# Tuning a minibinder against a Pedobacter MerR family regulator

The target was a MerR family transcriptional regulator from Pedobacter.

Target sequence: MENENLVLIAKFCLHYGVEPSFISALHDFGLISRLEIYQEHYLSVDDIRDVERMARLHYDLGINLEGIDAIATLLKQIDVLQQELMVAKNGLISFAPPAAGDDHNQINP

Starting binder sequence: SEFRDFILRLIEQLKRDVREAPKIDEENRKGFLAALEKFQEYVENGGLEEAEEDEEAGEEAKEELRYMIEEMLEFARELRQ

Structure prediction before any mutation:
């Protein structure tokens, strides 16, 4: 999906009042991915919500990149636990290793 | 500040709920606790105090952060069931 799922970074920055240097800093810090097509830079639509949140934390609360990384890590860990809970409720095991060590605590189907 | 202290209290409750959750994978538990400790350390080191002078512009952002953490608490309570 190469066309409708991408947002030009310059347009995103104008729309949300975000400095392009902030987007570059997020990318350099490893917090977002950036796509280059024909010398233009794009964000995936899937990343828009995360970047919006990071911008609000930075511009409105003054949270630096270390703090944004800490919050992003928390949100990612919540996604992991939400997936684990969904599997437990449905009795599905998407990819479960054998019961090695103390993995009796794994999500049961 | 009151906001900083409030956030630290929410983080501690969240850590307790995650530690006591009976049915989560230990790697996932460890990952979440480590992430909570990282954020707690940032807050303890004054990360939120830099915005303390920001009266109006910061209030909506404070509400958003509080809401995010309270959503995490609600979720952690489900994990304890």
């Amino acid at each position: 999906m190469e066309n409708e799922n991408l947002v030009l970074i310059a347009k995103f920055c104008l729309h949300y009042g975000v400095e392009p240097s902030f987007i570059s800093a997020l990318h350099d810090f490893g917090l977002i991915s950036r796509l280059e097509i024909y010398q233009e830079h794009y964000l995936s639509v899937d990343d828009i919500r995360d970047v919006e949140r990071m911008a609000r934390l930075h511009y409105d609360l003054g949270i630096n990149l270390e703090g944004i990384d800490a919050i992003a890590t928390l949100l990612k860990q919540i996604d992991v636990l939400q997936q684990e809970l969904m599997v437990a409720k449905n009795g599905l095991i998407s990819f479960a290793p054998p019961a090695a060590g103390d993995d009796h605590n794994q999500i049961n189907p | 500040s009151e906001f900083r202290d409030f956030i630290l209290r929410l983080i501690e409750q969240l850590k307790r709920d995650v530690r006591e959750a009976p049915k989560i994978d230990e790697e996932n538990r460890k990952g979440f606790l480590a992430a909570l400790e990282k954020f707690q350390e940032y807050v303890e080191n004054g990360g939120l105090e830099e915005a303390e002078e920001d009266e109006e512009a910061g209030e909506e952002a404070k509400e958003e952060l509080r809401y995010m953490i309270e959503e995490m608490l609600e979720f952690a309570r489900e994990l304890r069931q």

All structures and binding effects described here were computed, and none were measured.

## Round 1: I24H/A61N

With I24H/A61N, predicted binding was far worse than for the starting design, the first baseline. The binder's loop residue I24 had grazed target L81 and E84, while its A61, in helix 4, had rested against target D60 and L61. The variant could not be placed reliably, and neither polar replacement could be blamed alone. Both swaps were dropped.

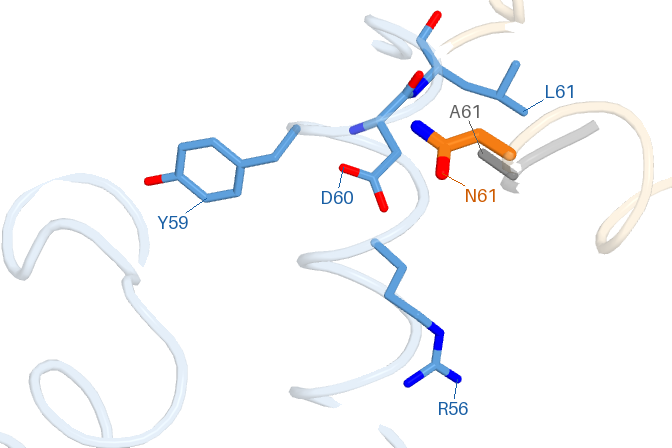
A61N, with the variant overlaid on the earlier pose, showing the old side chain in gray, the new one in orange and target R56, Y59, D60 and L61 in blue. Here and below, any dashes link polar atoms that lie close in one sampled model; the discussion ignores those that don't recur across predictions.

## Round 2: K23E

Computationally, the binder carrying K23E bound more favorably than the baseline. The lysine in this loop had only brushed target E84, whereas the glutamate lay against target L85 and A88. Binder E64 and Y67 also gained packing, while binder N28 and M72 lost some. The charge reversal may have let the loop settle better, though no salt bridge from E23 explained the gain. This design became the baseline.

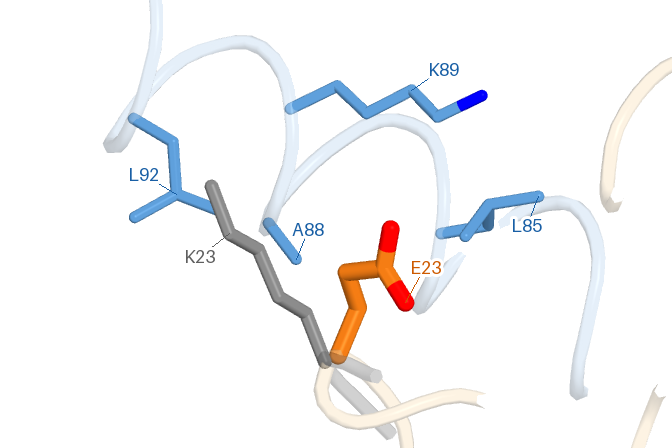
K23E, with the old binder overlaid on the new pose, near target L85, A88, K89 and L92.

## Round 3: F32L

Once the binder acquired F32L, the complex was predicted to be far less stable. From helix 2, F32 had spanned target L74, Q77, I78 and L81; with leucine, no dependable binding arrangement emerged. Leucine is also hydrophobic, but it probably could not cover this patch as the broad aromatic ring had. F32 stayed.

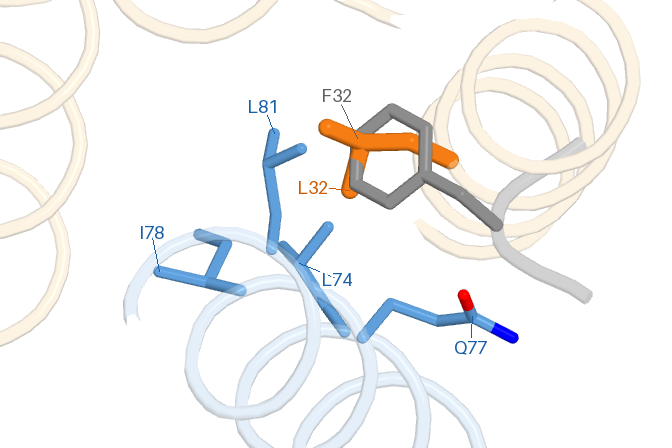
F32L beside target L74, Q77, I78 and L81.

## Round 4: E23K/I24R

Predicted affinity after E23K/I24R stood far below the baseline's. In the binder's loop, E23 had touched target L85 and A88, and I24 had leaned on target L81 and E84. The variant had no reliable placement. Since the starting design had docked with K23, the likelier cause was the charged arginine replacing a nonpolar side chain beside target L81. Neither swap was kept.

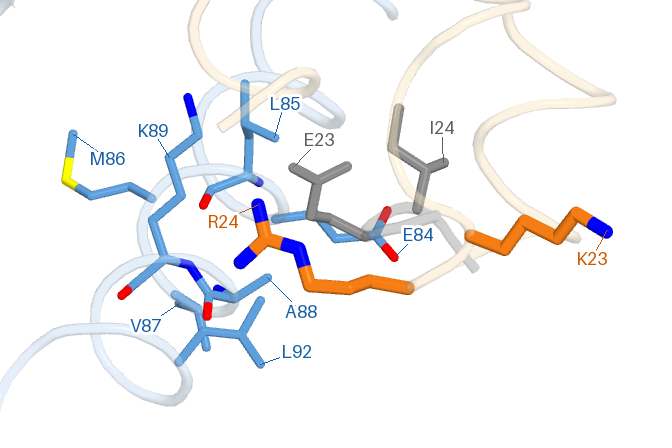
E23K/I24R, overlaid on the earlier pose, near target E84, L85, A88 and K89.

## Round 5: A35Q/Y42F

Under A35Q/Y42F, modelled binding was far worse. In binder helix 2, A35 had fitted against target T73, L74 and Q77, and Y42 against target I63, E66 and G67. Glutamine may have crowded a tight spot, or the tyrosine hydroxyl may have been missed. With two swaps and no trustworthy complex, these explanations could not be separated. The baseline held.

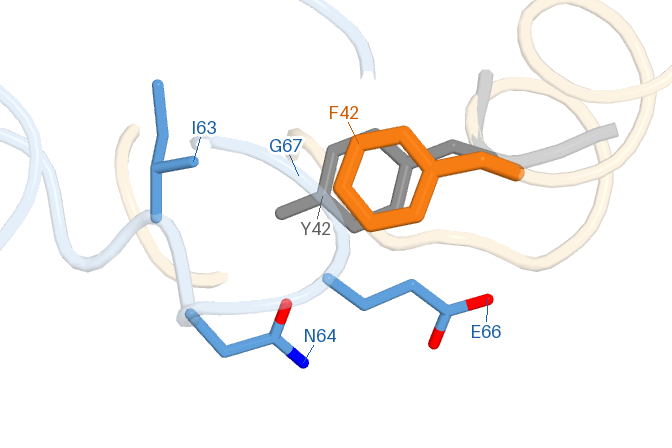
Y42F, overlaid on the earlier pose, beside target I63, N64, E66 and G67.

## Round 6: L79Y

L79Y greatly weakened predicted affinity. Binder L79, in helix 4, had made a leucine-to-leucine contact with target L85, and the tyrosine variant found no convincing fit. The larger ring with its polar tip perhaps could not be accommodated there. L79 was retained.

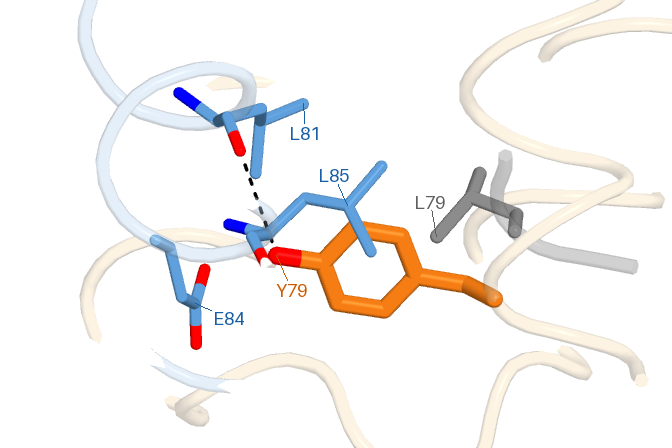
L79Y beside target L81, E84 and L85.

## Round 7: L36Y

Set against the baseline, L36Y came out far worse in the predictions. Binder L36, in helix 2, had pressed on target L74, and the swap left the binder's position uncertain. Binder F32 and A35 also gathered around that target leucine, so there was probably little room for a tyrosine. The swap was discarded.

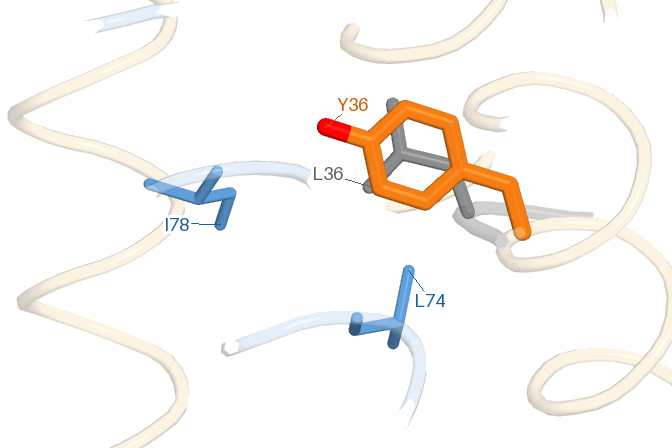
L36Y beside target L74 and I78.

## Round 8: F75Q

The binder carrying F75Q was computed to bind far less favorably than the baseline. In helix 4, F75 had covered target I78, L81, Q82 and L85. Glutamine still reached target I78 and Q82 but lost both leucines, and binder E23 came away from target L85 and A88. New packing elsewhere did not compensate, suggesting that this largely nonpolar patch needed a hydrophobic partner. F75 stayed.

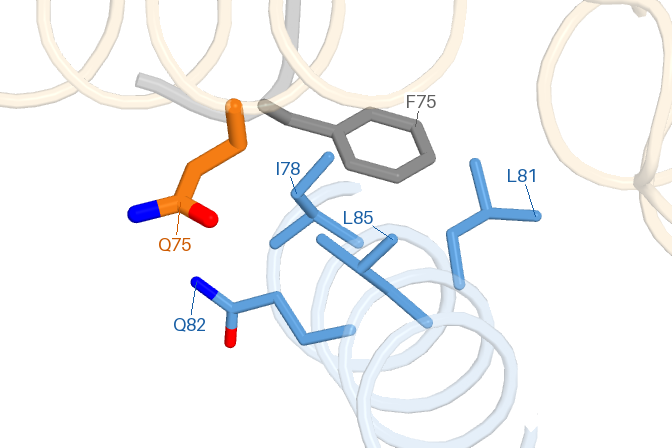
F75Q among target I78, L81, Q82 and L85.

## Round 9: E64D/E71R

With E64D/E71R in the binder, the complex was expected to be more stable. Both positions lay in helix 4. The shorter D64 preserved the packing with target R53 and L57 and the salt bridges to target R53 and R56. Binder E71 had touched only target L75; arginine kept that contact, reached target I78, formed a salt bridge with target D79 and hydrogen-bonded to target Q82.

Placing a positive charge near a target aspartate plausibly helped, although neither swap was tested alone. The pair entered the baseline.

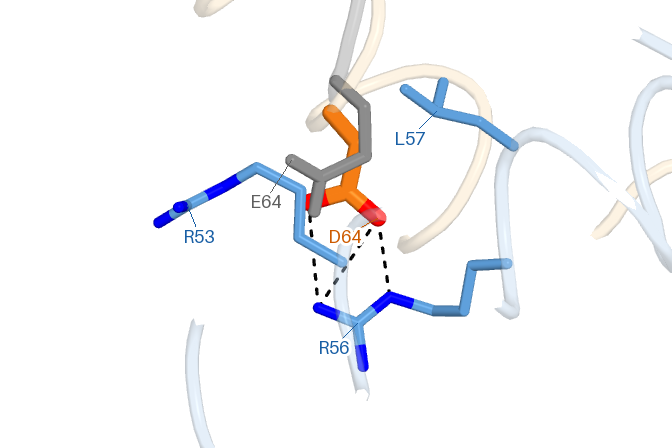
E64D beside target R53, R56 and L57.

## Round 10: I24Q/G31T

After I24Q/G31T, computed affinity fell far below the baseline's. The binder's loop residue I24 had rested on target L81 and E84, but glutamine held no lasting contact, and neighboring E23 lost its packing too. In helix 2, T31 merely skimmed target Q77, as glycine had. The contacts pointed to a loosened loop, without clearing the threonine. Both swaps were dropped.

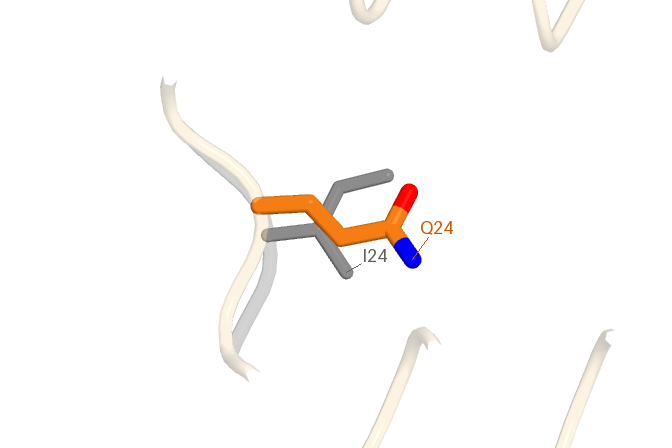
I24Q, with the old binder overlaid on the new pose and no target residue near enough to be drawn.

## Round 11: F75L

Under F75L, predicted binding was essentially unaffected. Leucine at this helix 4 position kept the contacts with target I78 and L81 and gave up target Q82. Gains elsewhere included a salt bridge from binder E60 to target R56. Taken with F75Q, this suggested that hydrophobicity mattered more here than aromaticity. With no advantage to the swap, the baseline kept F75.

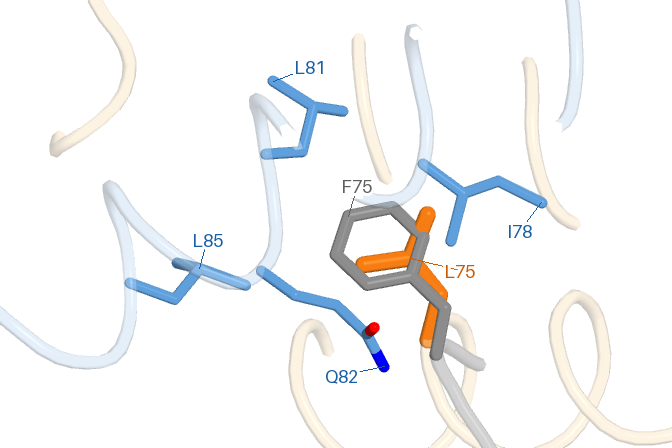
F75L among target I78, L81, Q82 and L85.

## Round 12: N28R/E60Y

N28R/E60Y weakened predicted affinity. In binder helix 2, N28 had touched target L81 and hydrogen-bonded to target E84. Arginine spread over target V80, L81 and E84 and made a salt bridge to the last, but binder I24 and D25 lost their own contacts with that glutamate. In helix 4, Y60 hardly reached target R56, against which E60 had packed.

The new salt bridge may have displaced more than it added, though either swap could have caused the decline. Neither was kept.

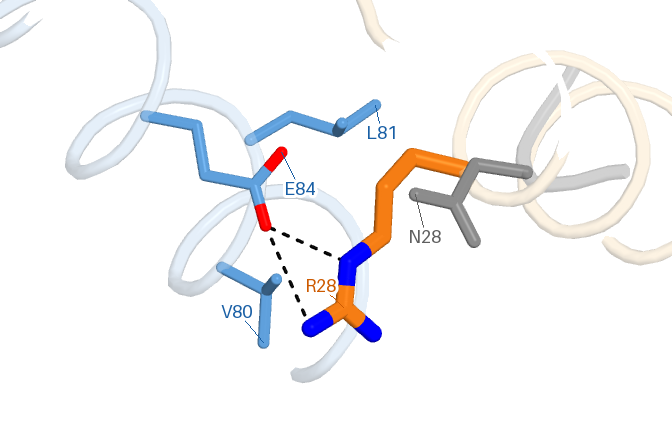
N28R beside target V80, L81 and E84.

## Round 13: F75Y

Compared with the baseline, F75Y was predicted to bind far worse. The tyrosine in helix 4 kept target L81 and Q82 but lost target I78. Binder I24 also lost its packing, and binder Y42 its hydrogen bond to the backbone of target N64. Like glutamine's amide, the added hydroxyl seemed poorly suited to this nonpolar site. F75 again stayed.

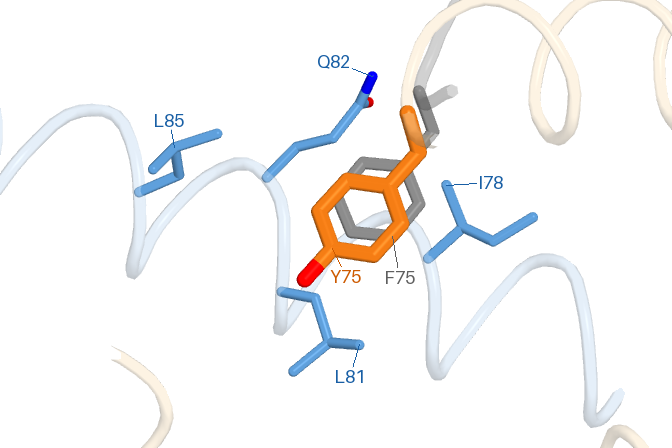
F75Y among target I78, L81, Q82 and L85.

## Round 14: L48N

In the computation, the L48N binder bound far less favorably than the baseline. L48, in helix 3, had sat against I63 in a target loop. Asparagine made no persistent contact, and binder Y42 lost its hold on target N64 and E66. The leucine probably helped secure this end of the interface, and it was retained.

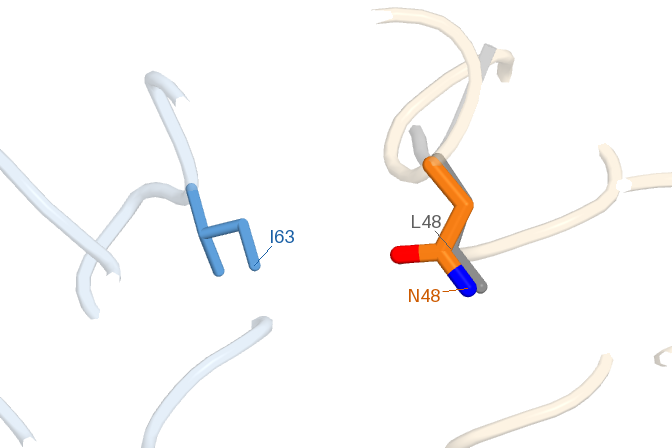
L48N beside target I63.

## Round 15: L48R/M72R

When the binder took on L48R/M72R, the modelled complex became far less stable. L48 in helix 3 had met target I63, and M72 in helix 4 had met target L74. No credible arrangement remained afterward. Each swap put a charge opposite a hydrophobic residue, so either or both could have been responsible. The baseline was unchanged.

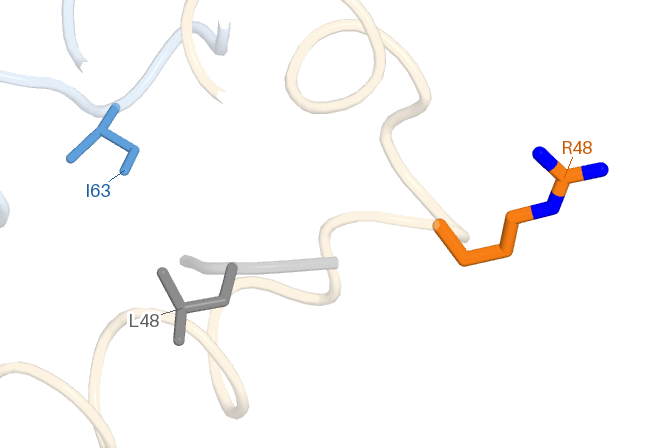
L48R, overlaid on the earlier pose, beside target I63.

## Round 16: A61G/M68I

Predicted affinity after A61G/M68I stood above the baseline's. In binder helix 4, A61 had lain against target R56, D60 and L61; glycine traded this packing for a backbone hydrogen bond to target D60. Farther along, I68 kept methionine's contacts with target I71 and L75 and added target L57. Binder D64 gained packing against target R56.

Losing a methyl group may have allowed a closer approach, and the branched isoleucine may have fitted the nonpolar surface better. Their separate contributions were unknown, and both joined the baseline.

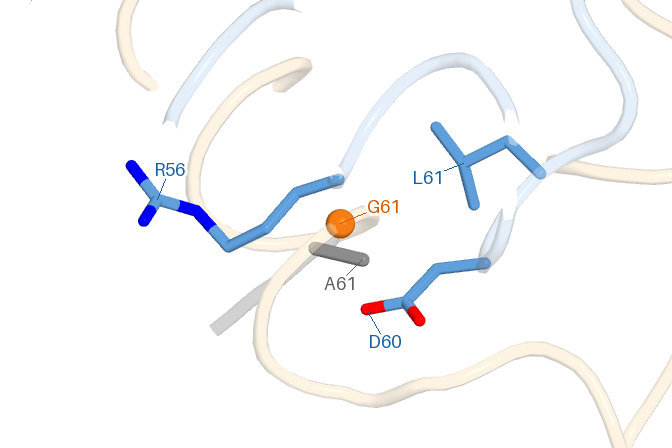
A61G beside target R56, D60 and L61.

## Round 17: I24A

Under I24A, computed binding was worse. The isoleucine in the binder's loop had nestled against target L81, E84 and L85, all of which alanine only grazed. This single swap suggested that the position needed nonpolar bulk, consistent with the paired swaps that had placed histidine, arginine or glutamine there. I24 stayed.

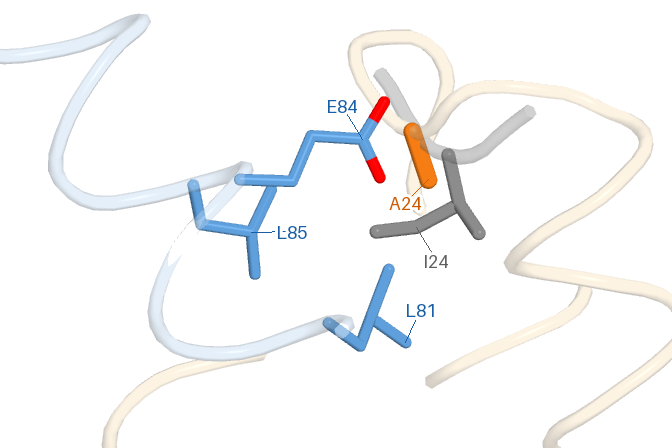
I24A beside target L81, E84 and L85.

## The resulting design

The best design carried K23E/A61G/E64D/M68I/E71R, collected in rounds 2, 9 and 16. It was predicted to bind far better than the starting design, with a confidently modelled interface.

Final binder sequence: SEFRDFILRLIEQLKRDVREAPEIDEENRKGFLAALEKFQEYVENGGLEEAEEDEEAGEEGKEDLRYIIERMLEFARELRQ

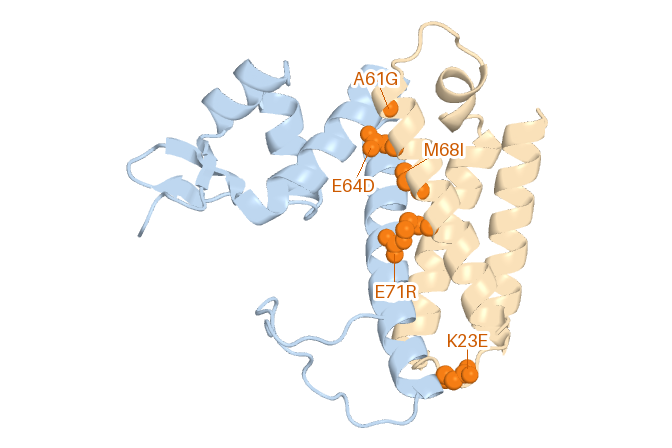
The whole final complex, with the target in pale blue, the binder in pale orange and the side chains that differ from the start as orange spheres.

## What this target wanted from a binder

The predictions favored a closely fitted hydrophobic face on binder helices 2 and 4, covering target I71, L74, L75, I78, L81 and L85. On the binder, position 32 preferred phenylalanine to leucine, positions 36 and 79 preferred leucine to tyrosine, and position 75 accepted phenylalanine or leucine but neither polar replacement. Sizable nonpolar side chains also appeared to secure both ends, with binder I24 against target L81 and binder L48 against target I63.

Around that face, the favored designs had complementary charges: an acid at binder position 64 near target R53 and R56, and arginine at binder position 71 near target D79. Glutamate was preferred to lysine at binder position 23. Binder G61 and I68, like D64 and R71, were supported only as a pair.

The predictions argued against shrinking binder I24 or F32, putting bulky rings in place of the contacting leucines, and bringing polar or charged groups into the hydrophobic contacts. They also gave reason to weigh any new salt bridge against the contacts lost around it.